The site on the plasmid maintenance system killer protein from Bacillota posed a problem of mixed chemistry. Its helices and loops placed hydrophobic side chains among lysines, carboxylates and amides, so a binder had to cover nonpolar surface while leaving the neighbouring polar groups either partnered or in water. All structures and outcomes described here were computed, and none rests on a binding measurement.

Target sequence: MKLWENVYNNINPVDTYTQHGYNLIMIKSFADKETEKVYNQIFSKKLPQNIQKIALRKLIMIDNAKSVEDLRVPPANHLEQLQGDRNGQYSIRINDQYRICFLVIGQCDFCDVEIVDYH

Starting antibody Fv: VH: QVQLVQSGAEVKKPGASVKVSCKASGYTGPSPNINWVRQAPGQGLEWMGWINQWFEFENYAQKVQGRVTMTADTSTSTAYMDLRSLRSDDTAVYYCARGIVTDDGGIKARMAVWGQGTTVTVSS VL: DIVMTQTPLSLSVTPGQPASISCKSSQSLGYSSRIRQLYWYLQKPGQPPQLLIYEISNRFSGVPDRFSGSGSGTDFTLKISRVEAEDVGIYYCMQGLRLKPTFGQGTKVEIK

The predicted pose of the binder on its target:
Amino acid sequence: MKLWENVYNNINPVDTYTQHGYNLIMIKSFADKETEKVYNQIFSKKLPQNIQKIALRKLIMIDNAKSVEDLRVPPANHLEQLQGDRNGQYSIRINDQYRICFLVIGQCDFCDVEIVDYH
Amino acid sequence: QVQLVQSGAEVKKPGASVKVSCKASGYTGPSPNINWVRQAPGQGLEWMGWINQWFEFENYAQKVQGRVTMTADTSTSTAYMDLRSLRSDDTAVYYCARGIVTDDGGIKARMAVWGQGTTVTVSS
Amino acid sequence: DIVMTQTPLSLSVTPGQPASISCKSSQSLGYSSRIRQLYWYLQKPGQPPQLLIYEISNRFSGVPDRFSGSGSGTDFTLKISRVEAEDVGIYYCMQGLRLKPTFGQGTKVEIK
Repeated sequence: MKLWENVYNNINPVDTYTQHGYNLIMIKSFADKETEKVYNQIFSKKLPQNIQKIALRKLIMIDNAKSVEDLRVPPANHLEQLQGDRNGQYSIRINDQYRICFLVIGQCDFCDVEIVDYH
Repeated sequence: QVQLVQSGAEVKKPGASVKVSCKASGYTGPSPNINWVRQAPGQGLEWMGWINQWFEFENYAQKVQGRVTMTADTSTSTAYMDLRSLRSDDTAVYYCARGIVTDDGGIKARMAVWGQGTTVTVSS
Repeated sequence: DIVMTQTPLSLSVTPGQPASISCKSSQSLGYSSRIRQLYWYLQKPGQPPQLLIYEISNRFSGVPDRFSGSGSGTDFTLKISRVEAEDVGIYYCMQGLRLKPTFGQGTKVEIK
């Protein structure tokens, strides 16, 4: 059975179902230019040097996740859903100070991905 | 102006290994990564992987995963692609390619600059 | 991996006439204008590939304005408004999502 038929016959109860081709769950947008540069393996002069290698590995992890729940592994990600001004967003940690924040919206995609100074 | 110059043609037997080099010359600014692409005779382009020496990160195509190692030497501005356990269907022209970045550090274009290619022939 | 399917695989064009090459992806390449990971390359005989179009519709430096790219979702098109002898070669589309590029199988363009 072809992949297209599997996707077409599997209705996702959280409205992540697609009606055209097979959608890869991936990063669909970045909230800022510097995060996009790190994802594209361009060194950012505006972010601390010491976090960018780790940030890229985490960004690739997000880009390859099948769902937000995959990001609970490894436990050091400390996946959490945020409150306040970022209500509805998720985060995973880079270190004690920096996190990657993102939205998971109804198409099972990671949007507005952003490296954030949390403290 | 950036140029990518690759090592010369290689003839190998099945089971051997080959290591192709790709030397960057000219000022390029921060380079995002070096991609390796091969083309079997009469066939299309097949991406093999990339390496980024700044982020110390490699990404390989699944078809060659486990048989390929990509490395880079910053002191010589040279990237290497090492393909092991060669088979006759690894006969191809192997290209290196890199992107071009903007003055503000964004990516203008991916795989915009290509090496001249290195022919690798695997035969008994 | 995302499969890129080009049509036609071969195209014979009278000089000065238009040509159009289709590239269809097995998965959508973007849901927003920020995701523009579709590229076109030309490989002239005996040469390495050269970039023509980046991010769907932007002509690379030195590429004549007779080349244009368009498309969205899964369907993308390269158009050559007036084919010239120097345009002979094999055209490839490429997608770059998840930092794992894949190429279409190529479209050979020849002059009649």

Numbering runs sequentially along each chain and follows no antibody scheme. Binder residues are marked VH or VL, and unmarked residues belong to the target.

In the starting model, CDR-H2 laid aromatic rings against the stretch from Gln41 to Phe43 and the helix bearing Leu56 and Ile60. CDR-H3 met Asn40 and Ile42, while VL followed the loop from Leu24 to Phe30. Each candidate was made from the running best, initially this design.

## Candidate 1: Neighbours in CDR-L1

The variant with VL Tyr31 to Lys and VL Ser32 to Asn was predicted to be the weaker binder. VL Asn32 preserved the hydrogen bond to the Lys28 backbone, but VL Lys31 found no steady partner where the tyrosine had rested on Lys28. Replacing a ring with a positive charge beside a lysine may have been the cost, although the swaps were not separated.

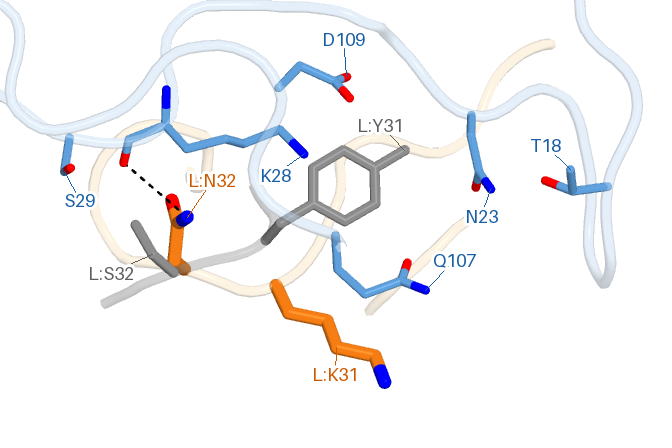
VL Tyr31 to Lys and VL Ser32 to Asn near Asn23, Lys28 and Ser29, with old side chains gray, new ones orange and target residues blue. In every panel, a dashed line is a polar contact in that particular model; the text follows the consensus of the predictions, so the two can differ.

## Candidate 2: Swaps across three loops

With VH Phe55 to Trp, VH Arg110 to Tyr and VL Leu97 to Thr, modelled binding went down. The indole kept the phenylalanine's contacts, reached Val38 and hydrogen-bonded to Gln52. However, VH Tyr110 lost the bond to Asn40, VL Thr97 left Met26, and the binder shifted, breaking the salt bridge from VH Glu56 to Lys53. The local gains apparently could not repay the wider losses.

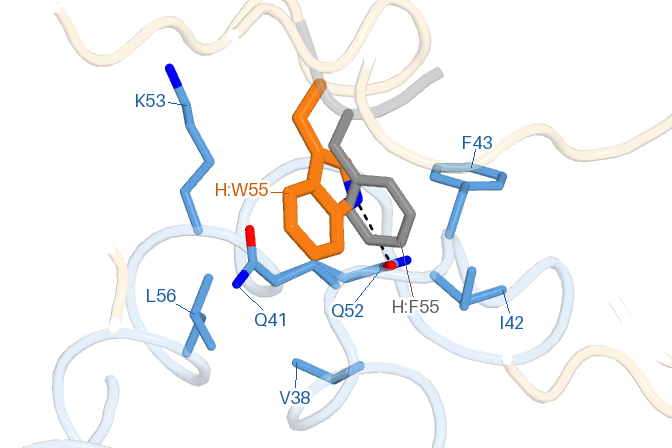
VH Phe55 to Trp among Val38, Phe43, Gln52 and Leu56, with the old binder superimposed on the new pose.

## Candidate 3: Two salt bridges

VH Glu56 to Asp with VL Arg34 to Gly was expected to lower affinity. The shorter acid still paired with Lys53 but no longer lay against it. Glycine gave up the arginine's salt bridge to Glu36, along with its packing and backbone hydrogen bond at Phe30, and the pose moved. Removing the arginine seemed the likelier cause.

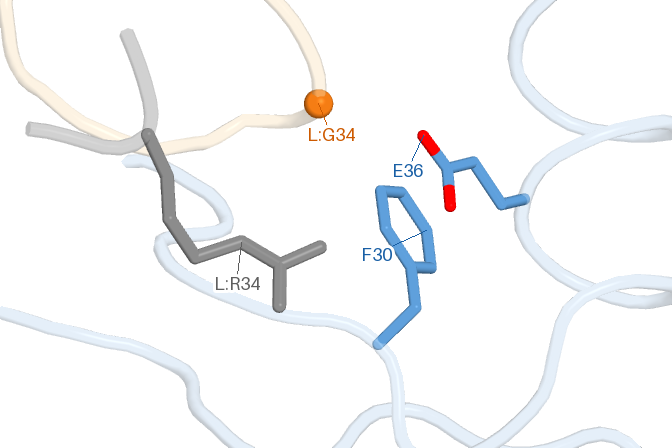
VL Arg34 to Gly beside Phe30 and Glu36, with the old binder superimposed on the new pose.

## Candidate 4: Two rings and a thioether

Against the running best, the combination of VH Phe57 to Tyr, VL Gln27 to Trp and VL Arg98 to Met lost on predicted affinity. In an altered pose, VH Tyr57 retained Ile60 but released Leu56 and Arg57, and VL Trp27 traded Leu24 for Tyr22 and Asn23. The methionine settled against Tyr39 and Gln41, unable to reproduce the arginine's hydrogen bonds to the Ile25 and Asp63 backbones. No single swap could be blamed.

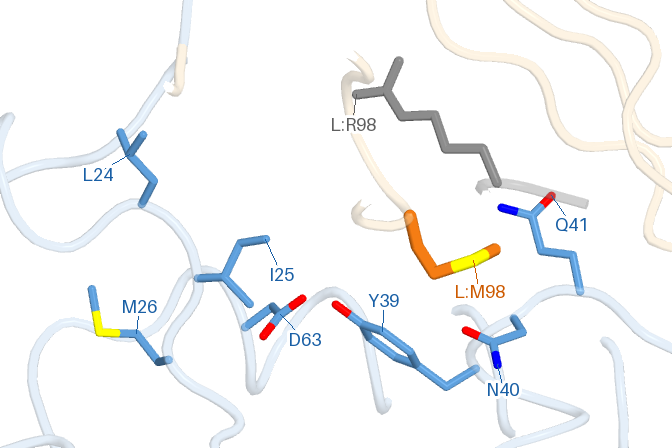
VL Arg98 to Met near Ile25, Tyr39, Gln41 and Asp63.

## Candidate 5: Polar side chains in VL

A variant built with VL Tyr31 to Arg, VL Ser32 to Thr and VL Leu99 to Ser was computed to be much the weaker binder. It could not be placed reliably on the target, so its contacts offered no explanation. Previously, VL Leu99 had covered Tyr39 and Ile60, a nonpolar patch that a small hydroxyl side chain would presumably suit poorly.

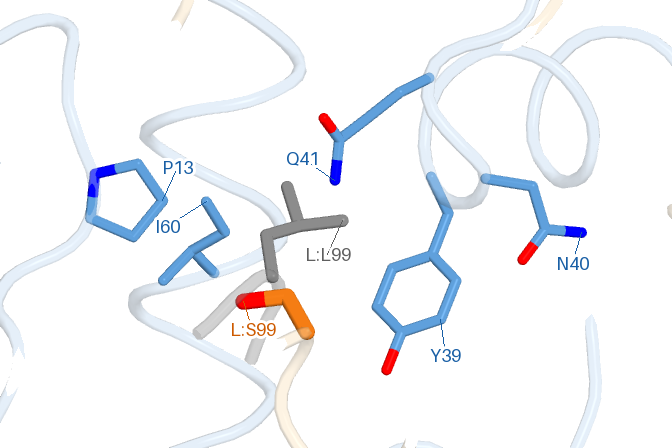
VL Leu99 to Ser, shown with Tyr39, Gln41 and Ile60.

## Candidate 6: Changes of size in both chains

With VH Asn33 to Ser, VH Ile107 to Trp and VL Ser28 to Leu, predicted binding went up sharply. VH Ser33 kept the hydrogen bond to Gln41, and VH Trp107 rested on Ile42, where isoleucine had touched both Asn40 and Ile42. VL Ser28 had only grazed Tyr22, whereas the leucine formed a main-chain hydrogen bond with it and lay against Asn23. VL Ile2 also gained contact with Leu24.

Since a leucine side chain cannot hydrogen-bond, its packing may have helped align the two backbones, although its contribution was not isolated. All three swaps were carried forward in the new running best.

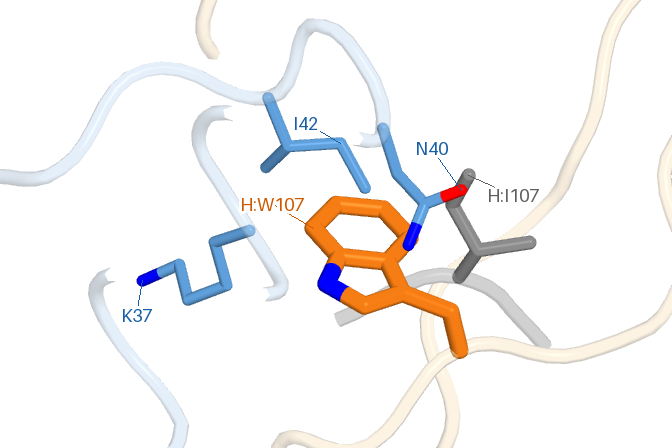
VH Ile107 to Trp near Lys37, Asn40 and Ile42.

## Candidate 7: Flexible chains for rings

VH Phe57 to Met with VH Trp107 to Arg was expected to leave affinity about intact. Methionine covered Arg57 and Ile60 as the ring had, and added Leu56. Arginine merely brushed Ile42, but neighbouring VH Lys108 took up that surface and bonded to the Asn40 backbone, perhaps compensating for the missing indole. The running best was retained.

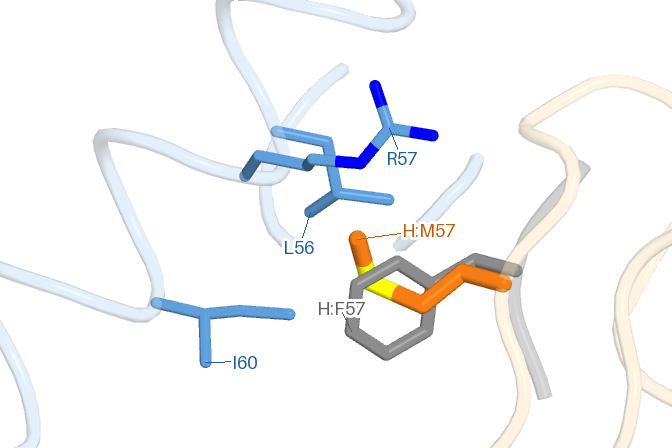
VH Phe57 to Met against Leu56, Arg57 and Ile60.

## Candidate 8: Two charges removed

The pairing of VH Asp104 to Pro with VL Arg98 to Ser roughly tied the running best on computed affinity. Proline lost a backbone hydrogen bond to Lys33, and serine lost the arginine's bonds to Ile25 and Asp63. The binder shifted and VH Trp107 gained Glu36, but the contacts did not fully explain why the losses cost so little. Neither swap was kept.

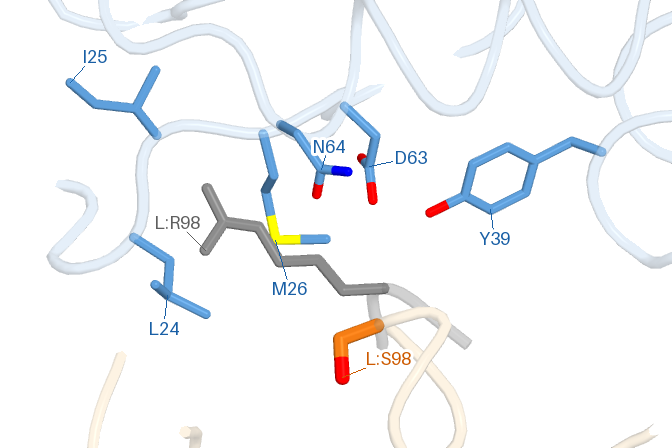
VL Arg98 to Ser near Ile25, Met26 and Asp63.

## Candidate 9: Aromatic and aliphatic exchanges

Built from the running best, the variant with VH Trp107 to Ile and VL Leu99 to Phe was the weaker binder in prediction. Isoleucine held Ile42 and recovered Asn40, while phenylalanine added Leu56 and Asp63 to the leucine's Tyr39 and Ile60. Elsewhere, VH Asn52 stopped packing against Gln41, as did VL Arg34 against Ser29 and Phe30. The larger ring may have disturbed the fit, or the tryptophan may have been missed.

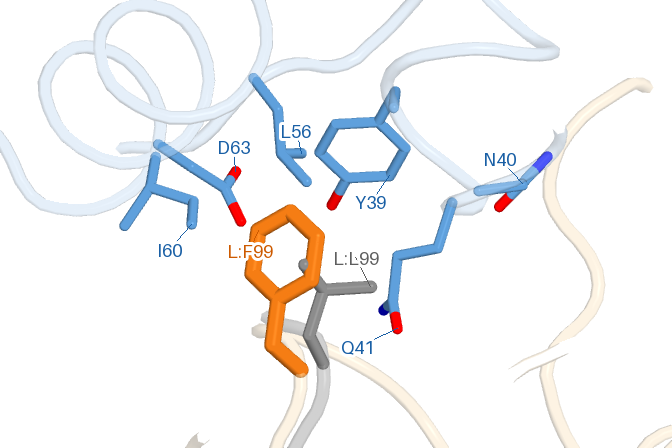
VL Leu99 to Phe among Tyr39, Leu56, Ile60 and Asp63.

## Candidate 10: Glycine beside a ring

When VH Trp107 to Ile and VL Leu99 to Phe were joined by VL Arg98 to Gly, modelled binding fell below that of the running best. Isoleucine again touched Asn40 and Ile42, and the ring now reached Leu59 too. Glycine forfeited the bonds to Ile25 and Asp63, and the shifted pose lacked the salt bridge from VH Glu56 to Lys53. Removing the adjacent side chain thus did not rescue this pair of swaps.

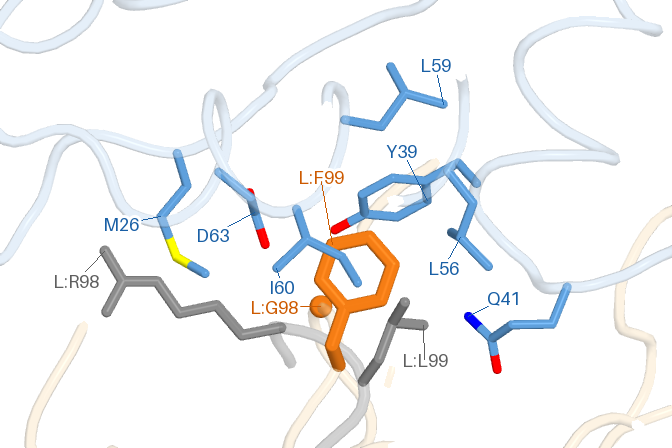
VL Leu99 to Phe and VL Arg98 to Gly near Tyr39, Leu59, Ile60 and Asp63.

## Candidate 11: An acid and an amide

VL Ser33 to Asp with VL Ile35 to Gln was expected to raise affinity. Glutamine preserved the isoleucine's contact with Lys28 and added a hydrogen bond to Asn23, its methylenes and amide suiting this partly polar surface. VL Arg34 gained Lys28 but lost its bond to the Phe30 backbone. VL Asp33, like the serine, had no steady partner, though its charge may have complemented Lys28 from a distance. The swaps shared the credit, and both entered the running best.

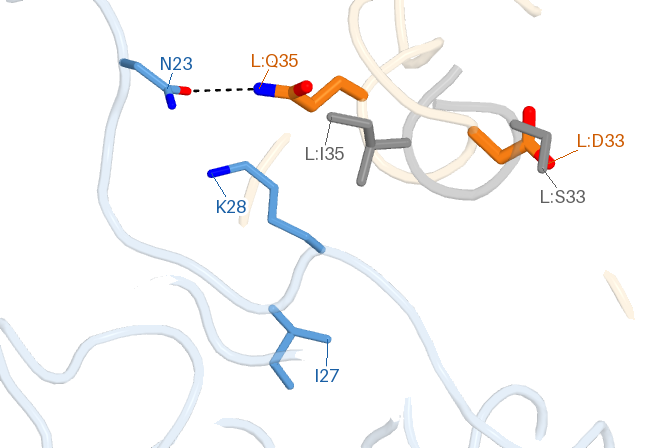
VL Ile35 to Gln and VL Ser33 to Asp near Asn23, Ile27 and Lys28.

## Candidate 12: Two glycines and a lysine

Against the new running best, VH Gly106 to Phe, VL Gly30 to Arg and VL Lys100 to Ser together lost heavily on predicted affinity. Where glycine had skimmed Ile42, phenylalanine lay against Lys33, Glu36 and Lys37. Neither VL position made steady contact before or after. The pose changed, however, and VL Leu28 lost its main-chain bond to Tyr22. The glycines may have permitted loop shapes that larger residues disfavored.

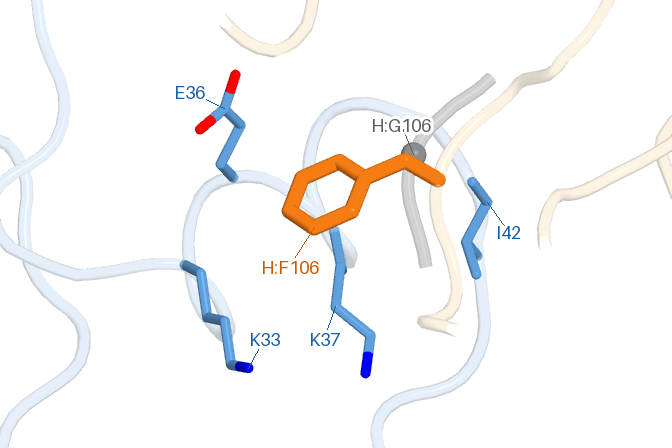
VH Gly106 to Phe near Lys33, Glu36, Lys37 and Ile42.

## Candidate 13: Methionine with arginine

The variant with VH Phe57 to Met and VL Gly30 to Arg was modelled as the weaker binder. Methionine matched the ring's contacts with Leu56, Arg57 and Ile60, while arginine, like glycine, found no lasting partner. The binder moved, parting VL Leu28 from Asn23 and VL Arg34 from Lys28. Because candidate 7 had tolerated the methionine, suspicion fell on the arginine.

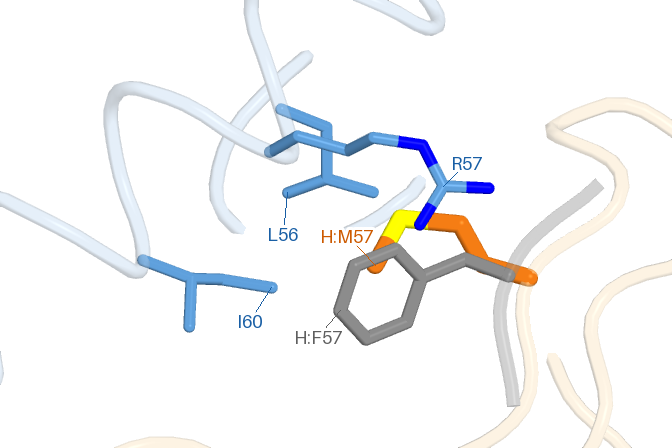
VH Phe57 to Met beside Leu56, Arg57 and Ile60.

## Candidate 14: Isoleucine with arginine

With VH Val101 to Ile and VL Gly30 to Arg, computed binding went down. Isoleucine lost the valine's contact with Ile42. VL Arg30 again stayed unengaged, and VL Arg34 no longer lay against Lys28 or Phe30. This recurring disturbance suggested an indirect effect of the new arginine on CDR-L1, although it was never tried alone.

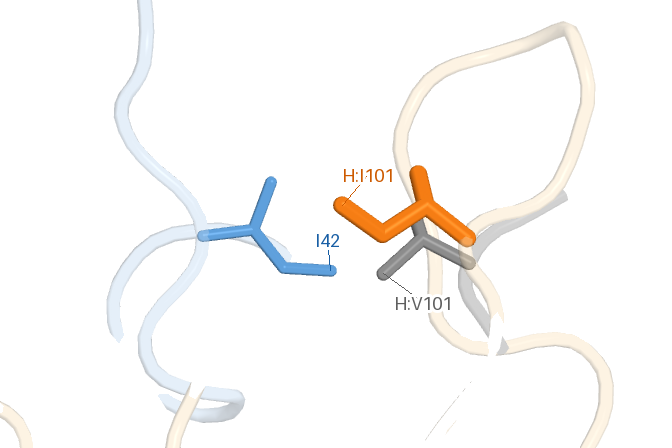
VH Val101 to Ile beside Ile42.

## What the predictions favored

The overall best was candidate 11, predicted to bind far more strongly than the start, with a confidently modelled interface. It carried VH Asn33 to Ser, VH Ile107 to Trp, VL Ser28 to Leu, VL Ser33 to Asp and VL Ile35 to Gln.

Final sequence: VH: QVQLVQSGAEVKKPGASVKVSCKASGYTGPSPSINWVRQAPGQGLEWMGWINQWFEFENYAQKVQGRVTMTADTSTSTAYMDLRSLRSDDTAVYYCARGIVTDDGGWKARMAVWGQGTTVTVSS VL: DIVMTQTPLSLSVTPGQPASISCKSSQLLGYSDRQRQLYWYLQKPGQPPQLLIYEISNRFSGVPDRFSGSGSGTDFTLKISRVEAEDVGIYYCMQGLRLKPTFGQGTKVEIK

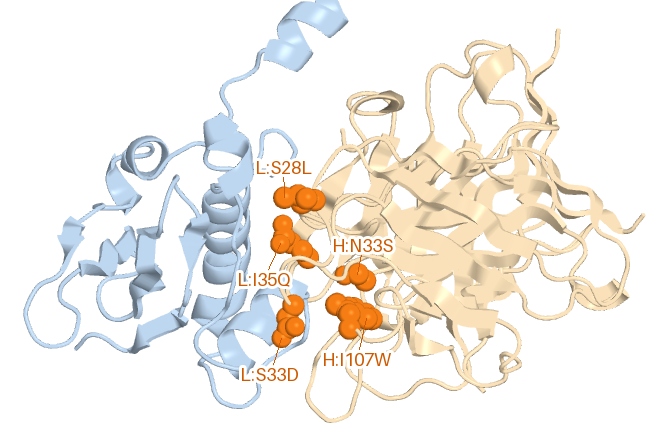
The final complex, with the target pale blue, the binder pale orange and side chains that differ from the start as orange spheres.

In VH, the predictions favored an aromatic core of VH Trp50, VH Trp54 and VH Phe55 over Gln41 to Phe43, with VH Ser33 and VH Asn52 hydrogen-bonding to Gln41 and VH Glu56 pairing with Lys53. A nonpolar side chain at VH position 57 suited Leu56 and Ile60. VH Val101 and VH Trp107 covered Ile42, although the indole was not indispensable.

In VL, they favored a leucine at position 28 along Tyr22 and Asn23, an amide at position 35 for Asn23 together with an acid at 33, an arginine at 34 opposite Glu36, and a leucine at 99 on Tyr39 and Ile60. VL Arg98 appeared replaceable despite its hydrogen bonds.

Although the evidence came from combined swaps, the predictions argued against positive charges at VL positions 30 and 31, serine or phenylalanine at VL 99, glycine at VL 34 and bulk at VH 106. They repeatedly disfavored candidates in which a larger side chain gained local contact while established interactions elsewhere came apart.